Changing a nanobody against a UspA domain-containing protein from Ranunculales

Target sequence: MEMTRKILVVVEEVEVARTALQWALHNLLRFGDLIILLHVFPSTRSRNKNKQRSLRLKGFQLALSFKDICDQVPDAKVEIVVREGDQDGRTIASTISEVSASDLVLGLHDRSFLHR

Starting nanobody, numbered sequentially along the chain: QVQLQESGGGLVQAGGSLRLSCTASGRTSSIASMGWFRQAPGKEREFVATVFWNLPITDYADSVKGRFTISRDNAKNTVYLQMNSLKPEDTAVYYCAAALYGIGRREGFYDYWGQGTQVTVSS

Predicted complex (target, then binder):
């Protein structure tokens, strides 16, 4: 049985997140792998639907800029997932299970849920 | 630079238990995950278990699921591997590994490695 390996890459508006993606492209990616670019934008209790739409759009635009990096690798298979969710890593964890990702890639920074 | 030191290996009878420890020192704030690999004589090093540093996200090789448990104590910069129901085929040198950019099963994910600790399971 052939199983597609899925590499989940967290998309954030920081340079270390791009460094982490480039690291994965050079060190992890093999022919036939699927890259899933995940961006999680914060939940809001506000009734301001314009802000929610803006956050989703900004997240998708950010993910497209990461996809541009992936396009430098021939035959890379890339999907984009933009989700509303928690900023403490729970949404990332649930997404790993939902898509059956074998790998998670992210860049650490001061606001990362992985703390220093 | 991150340095890793394993301990807790030894000789144990089949069906027994051991707990391995691995303590990280140096620039430990950059570690995203830590895990364990093992290498039996004449075989390639294989994945055993891994855990995220700050979330209960773990992964296990199929051969150890239900018998081994990985855990961490972030205050001590230490990861543990509790090995229960040990079998002779678990005999190997066990290596601790640390990754900077996430969590995964492949050796290439991990930038830092310990010296290894021998586990021998007699029948």
């Amino acid at each position: 049985m052939e199983m597609t390996r899925k590499i989940l890459v967290v998309v954030e508006e920081v340079e270390v997140a791009r460094t982490a993606l480039q690291w994965a492209l050079h060190n992890l990616l093999r022919f036939g792998d699927l890259i899933i670019l995940l961006h999680v934008f914060p939940s809001t209790r506000s009734r301001n639907k314009n802000k929610q739409r803006s956050l989703r759009l900004k997240g998708f635009q950010l993910a497209l800029s990461f996809k541009d990096i992936c396009d430098q690798v021939p035959d890379a298979k890339v999907e984009i997932v933009v989700r509303e969710g928690d900023q403490d890593g729970r949404t990332i964890a649930s997404t790993i299970s939902e898509v059956s990702a074998s790998d998670l890639v992210l860049g650490l920074h001061d606001r990362s849920f992985l703390h220093r | 630079q991150v340095q890793l030191q394993e301990s807790g290996g030894g000789l144990v009878q089949a069906g027994g238990s051991l707990r391995l420890s691995c303590t990280a020192s140096g620039r430990t704030s950059s570690i995203a995950s830590m895990g364990w690999f093992r290498q039996a004589p004449g075989k390639e090093r294989e994945f055993v278990a891994t855990v995220f540093w700050n979330l209960p996200i773990t992964d296990y090789a199929d051969s150890v699921k239900g018998r081994f448990t990985i855990s961490r104590d972030n205050a001590k910069n230490t990861v543990y591997l509790q090995m229960n129901s040990l079998k002779p085929e678990d005999t190997a040198v066990y290596y601790c590994a640390a990754a900077l950019y996430g969590i995964g099963r492949r050796e290439g994910f991990y930038d830092y490695w310990g010296q290894g600790t021998q586990v021998t399971v007699s029948s």

Every structure here is predicted, and every verdict on binding is drawn from those predictions rather than from measurement.

What does I31L do in the binder's CDR1?

Prediction: The change is deleterious, and the mutant cannot be placed on the target with confidence. Ile31 only grazes target Leu108, too little contact to explain the result. The starting design remains the running best.

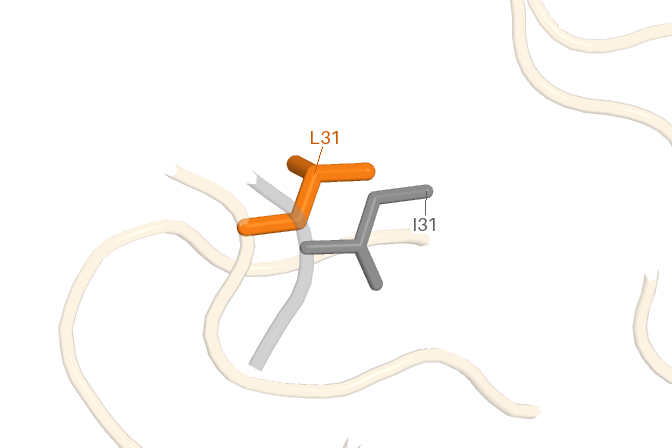
I31L, with no target residue near enough to draw; close-ups show the old side chain in gray, the new in orange and target residues in blue. Here and below, any dashes link polar atoms that lie close in one sampled model; the description keeps to bonds found in a majority of the models.

How does Y101F, in CDR3, fare?

Prediction: This mutant binds worse, and its pose is uncertain. Binder Tyr101 rests against target Ala20 and Trp23, and its backbone hydrogen-bonds to that of target Leu106. Phenylalanine keeps the ring, so the missing hydroxyl may matter, although the contacts show no partner for it.

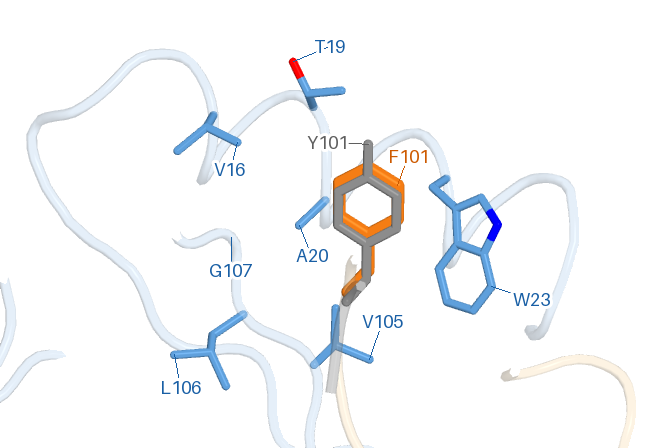
Y101F with target Thr19, Ala20, Trp23 and Leu106.

What follows from R106M, further along CDR3?

Prediction: Binding is worse, with no reliable pose. Binder Arg106 lies against target Arg5, despite their like charges, and against Leu28. It also hydrogen-bonds to the Leu28 backbone and forms a salt bridge with target Asp103. Methionine is long enough to pack but probably cannot replace these polar links.

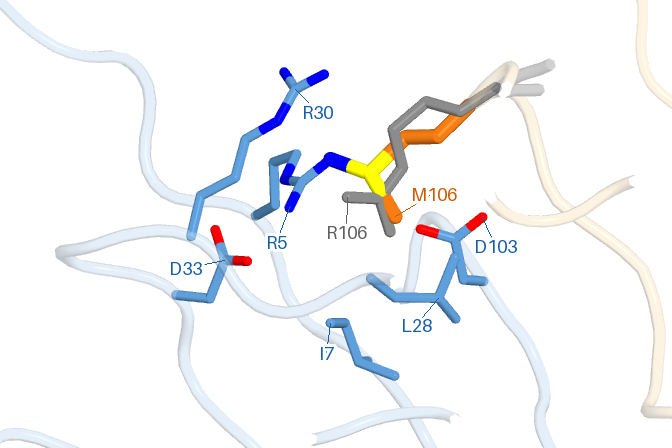
R106M with target Arg5, Leu28, Arg30, Asp33 and Asp103.

And R106F, at the same position?

Prediction: It is deleterious, and the placement is again doubtful. Phenylalanine offers a broad surface for packing, but it has neither the charge for target Asp103 nor a hydrogen-bond donor for the Leu28 backbone. Arginine stays.

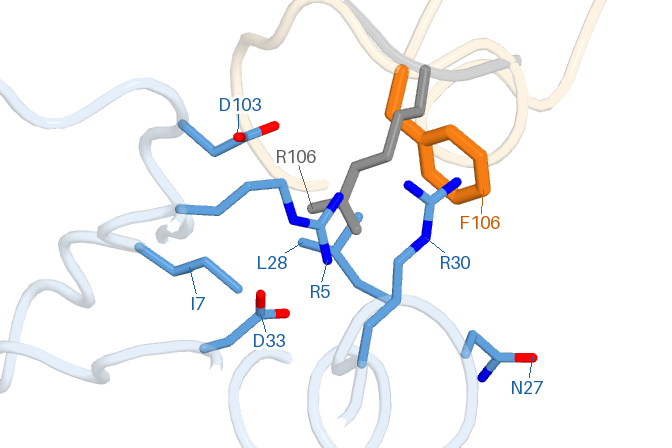
R106F with target Arg5, Leu28, Arg30, Asp33 and Asp103.

What is the effect of G102M in CDR3?

Prediction: The mutant binds worse and finds no dependable pose. Binder Gly102 lightly touches target Leu104, Val105 and Leu106. Its neighbours, binder Tyr101 and Ile103, both hydrogen-bond to the target backbone, so a side chain between them may push the chains apart.

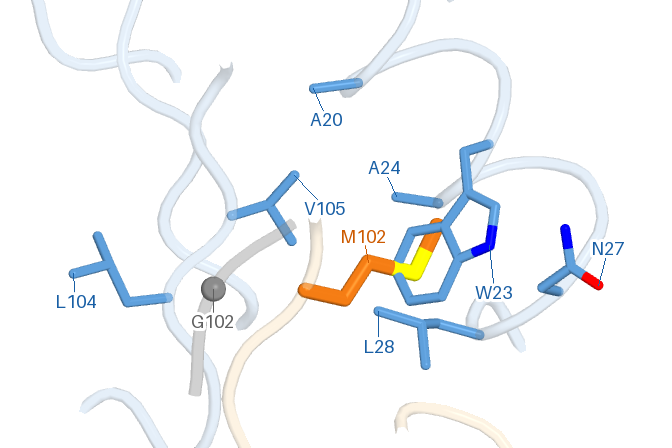
G102M laid onto the earlier design's pose, with target Ala20, Trp23, Leu104 and Val105.

How does G102L compare with the running best?

Prediction: It is deleterious, with the pose left uncertain. Branched leucine, like flexible methionine, adds bulk beside target Leu104 to Leu106. This suggests that the spot needs glycine's small size or backbone freedom.

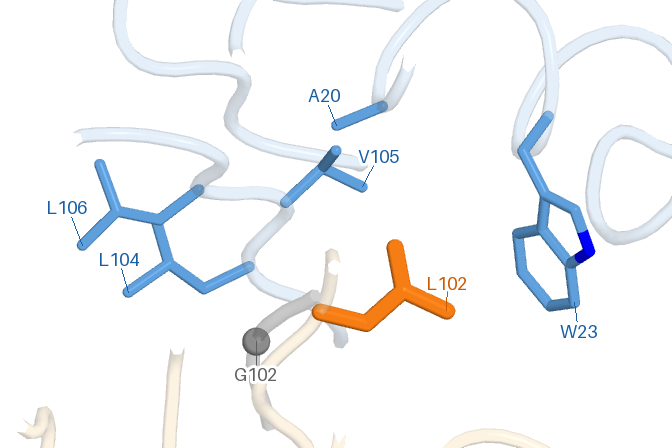
G102L with target Ala20, Trp23, Leu104, Val105 and Leu106.

What happens with Y101V in CDR3?

Prediction: Binding is worse, and no trustworthy pose emerges. Valine is probably too short to cover target Ala20 and Trp23 as tyrosine does. Since phenylalanine also falls short, the whole tyrosine side chain seems to count. The starting design is still the running best.

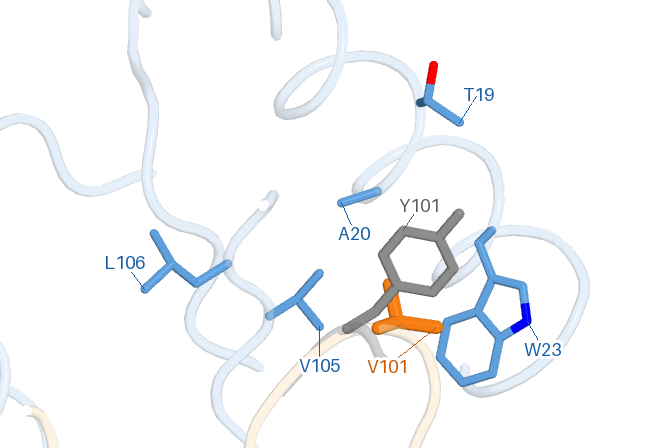
Y101V with target Thr19, Ala20, Trp23, Val105 and Leu106.

What does N54R do in CDR2?

Prediction: The change is beneficial, and the mutant becomes the running best. Binder Asn54 sits against target Leu114, and Arg54 does the same. Arginine's longer hydrocarbon stem may cover the leucine better, but no new partner appears to account for the gain.

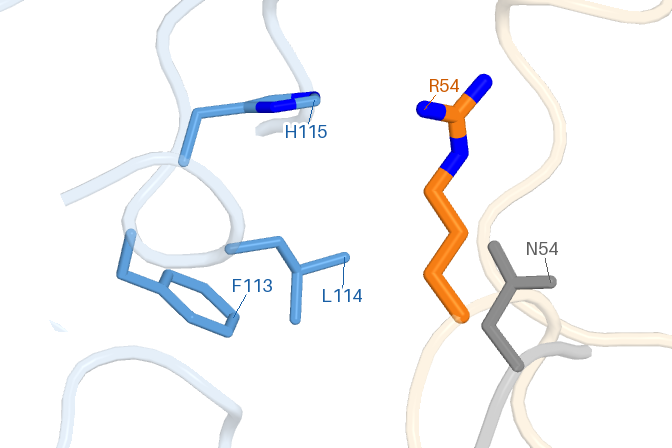
N54R with target Phe113, Leu114 and His115.

How does F109M, in CDR3, fare?

Prediction: This mutant binds far better, and F109M joins N54R in the running best. Met109 keeps phenylalanine's contacts with target Trp23, Leu28 and Asp103 but gives up Val105. Binder Arg105 gains a backbone hydrogen bond with target Ser102, while binder Arg106 moves its salt bridge from Asp103 to Asp33 and meets target Arg30. Binder Leu55 leaves target Gly89. A slimmer, flexible side chain may let the loop settle more comfortably.

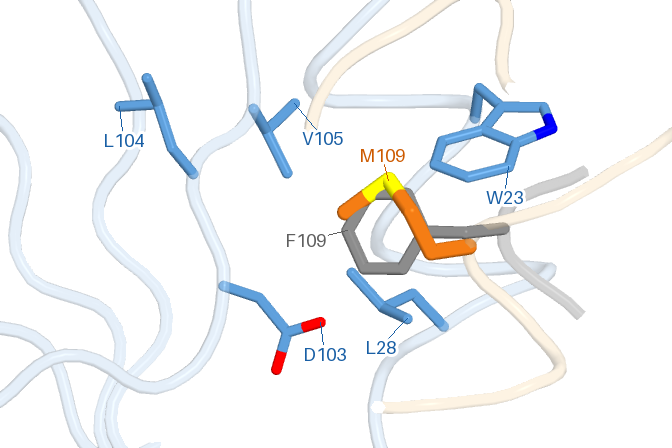
F109M with target Trp23, Leu28, Asp103 and Val105.

What follows from R106V in this CDR3?

Prediction: The change is strongly deleterious. Valine only brushes target Arg5, Leu28 and Asp103, losing arginine's salt bridge with Asp33 and hydrogen bond to Leu28. The backbone bond from binder Arg105 to target Ser102 also goes, although binder Leu55 returns to target Gly89. As with methionine and phenylalanine, shedding the repulsion from nearby target arginines apparently cannot repay the lost polar links.

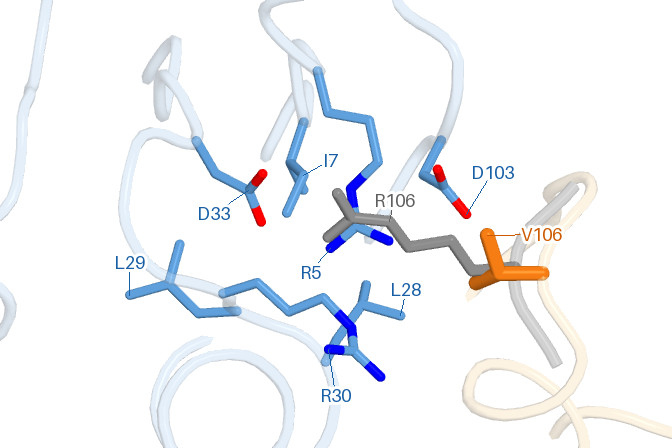
R106V with target Arg5, Leu28, Arg30, Asp33 and Asp103.

What is the effect of S29F in CDR1?

Prediction: It is neutral, so the running best keeps serine. Binder Ser29 skims target Leu108, and phenylalanine adds only a faint touch on His115, while binder Leu55 regains target Gly89. The position seems too peripheral for a large ring to pay off.

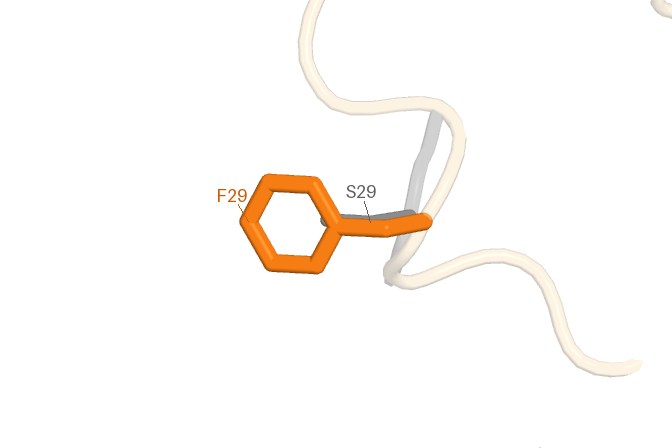
S29F, with no target residue near enough to draw.

What happens with F52V in CDR2?

Prediction: The mutant binds much worse. In the running best, binder Phe52 nestles against target Leu104, Leu106 and Leu114, whereas valine holds no lasting contact. This hydrophobic patch appears to need the reach and breadth of the ring.

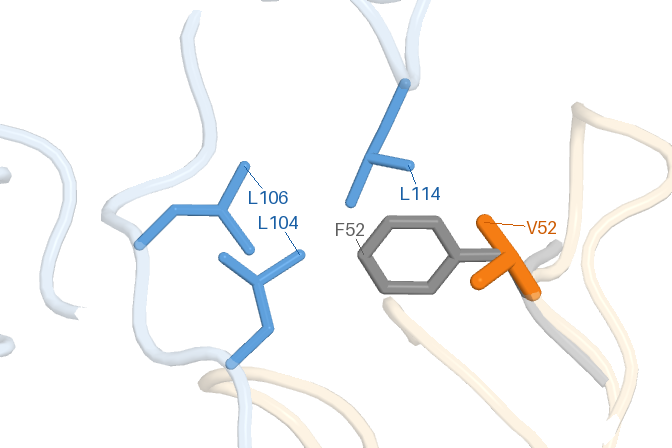
F52V with target Leu104, Leu106 and Leu114.

What does G108D do in CDR3?

Prediction: It is deleterious. Binder Gly108 lies lightly against target Trp23, Asn27 and Leu28. Aspartate forms a salt bridge with target Arg30, but the backbone bond between binder Arg105 and target Ser102 is lost. An exposed salt bridge is often worth little, and a charge may sit poorly beside this largely nonpolar surface.

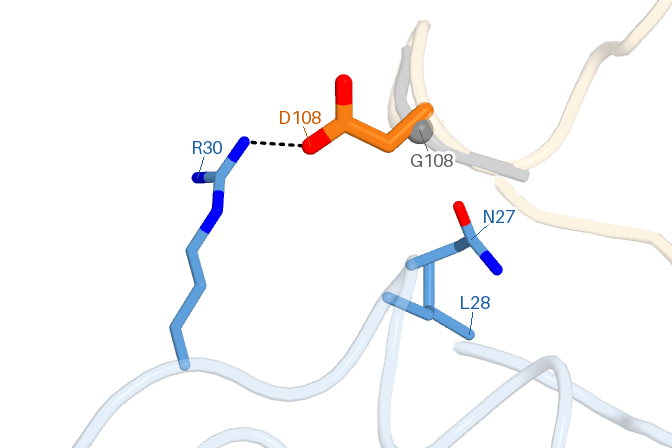
G108D with target Asn27, Leu28 and Arg30.

How does M109W, in CDR3, compare with the running best?

Prediction: Binding is far worse. Tryptophan keeps methionine's partners, adds target Leu104 and Val105, and hydrogen-bonds to target Asp103. Binder Leu55 also regains target Gly89. However, binder Arg106 loses its packing against Leu28 and its salt bridge with Asp33, and binder Arg105 loses its bond to Ser102. Methionine outdoes both aromatic residues here, suggesting that bulk gains local contact at the expense of the surrounding loop.

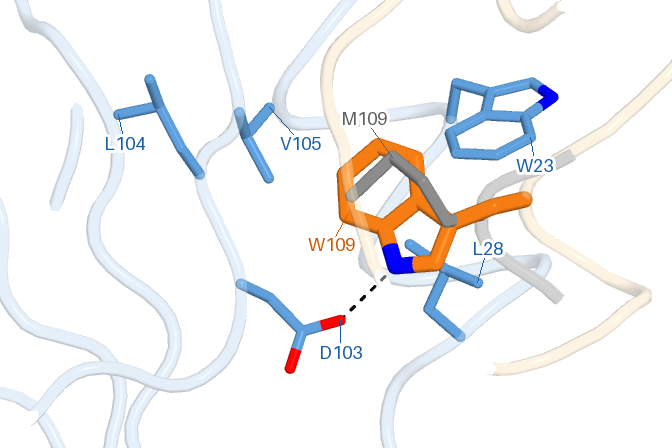
M109W with target Trp23, Leu28, Asp103, Leu104 and Val105.

What follows from G108L in CDR3?

Prediction: The change is beneficial and enters the running best alongside N54R and F109M. The new leucine lightly touches glycine's partners, target Trp23, Asn27 and Leu28, as well as Arg30. Binder Arg106 draws away from the like-charged Arg30 and regains its salt bridge with Asp103, and binder Leu55 returns to target Gly89. The gain may come from these shifts and a nonpolar side chain. The bond from binder Arg105 to target Ser102 is lost here just as with aspartate, so that loss cannot explain their opposite outcomes.

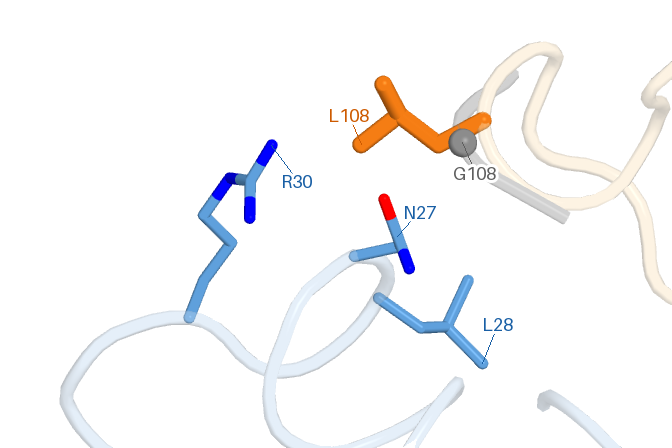
G108L with target Asn27, Leu28 and Arg30.

How does S29F, in CDR1, fare on this running best?

Prediction: Binding is about the same, and the change is not kept. Serine and phenylalanine each just graze target Leu108, so the extra hydrophobic surface again seems to go unused.

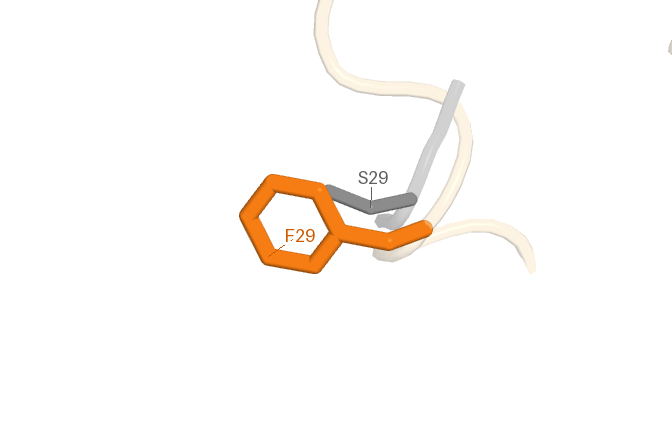
S29F, with no target residue close enough to be shown.

The best design overall carries N54R, F109M and G108L. It is predicted to bind far better than the start, and its interface is modelled with confidence.

Final nanobody: QVQLQESGGGLVQAGGSLRLSCTASGRTSSIASMGWFRQAPGKEREFVATVFWRLPITDYADSVKGRFTISRDNAKNTVYLQMNSLKPEDTAVYYCAAALYGIGRRELMYDYWGQGTQVTVSS

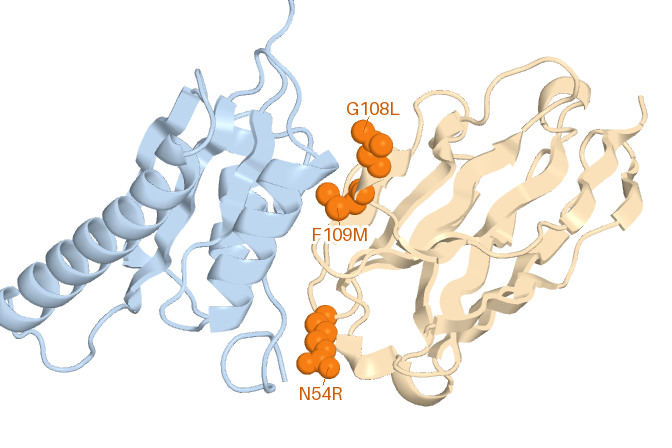
The final complex, with the target in pale blue, the binder in pale orange and the changed side chains as orange spheres.

Against this target, the predictions favor a CDR3 that pairs backbone to backbone with target Leu104 and Leu106, through binder Ile103 and Tyr101. They favor tyrosine at binder position 101, covering target Thr19, Ala20 and Trp23, and glycine at 102. Binder position 106 does best with arginine, which bonds to the backbone of target Leu28 and reaches an aspartate, Asp103 in the final design. Beside target Trp23 and Leu28, flexible methionine is preferred at binder position 109 and leucine at 108.

In CDR2, the predictions favor a large hydrophobic ring at position 52 against target Leu106, and arginine over asparagine at 54 against target Leu114. Binder Leu55, Ile57 and Ala32 complete the interface at target Gly89, Ala93 and Leu108, respectively, though none is varied here.

The changes predicted to hurt are, on the binder, bulk at 102, aromatic rings at 109, aspartate at 108, hydrophobic replacements for Arg106, phenylalanine or valine for Tyr101, valine for Phe52 and leucine for Ile31. An added contact or salt bridge is no guarantee of better predicted binding, so each change should be judged by what happens to its neighbours as well.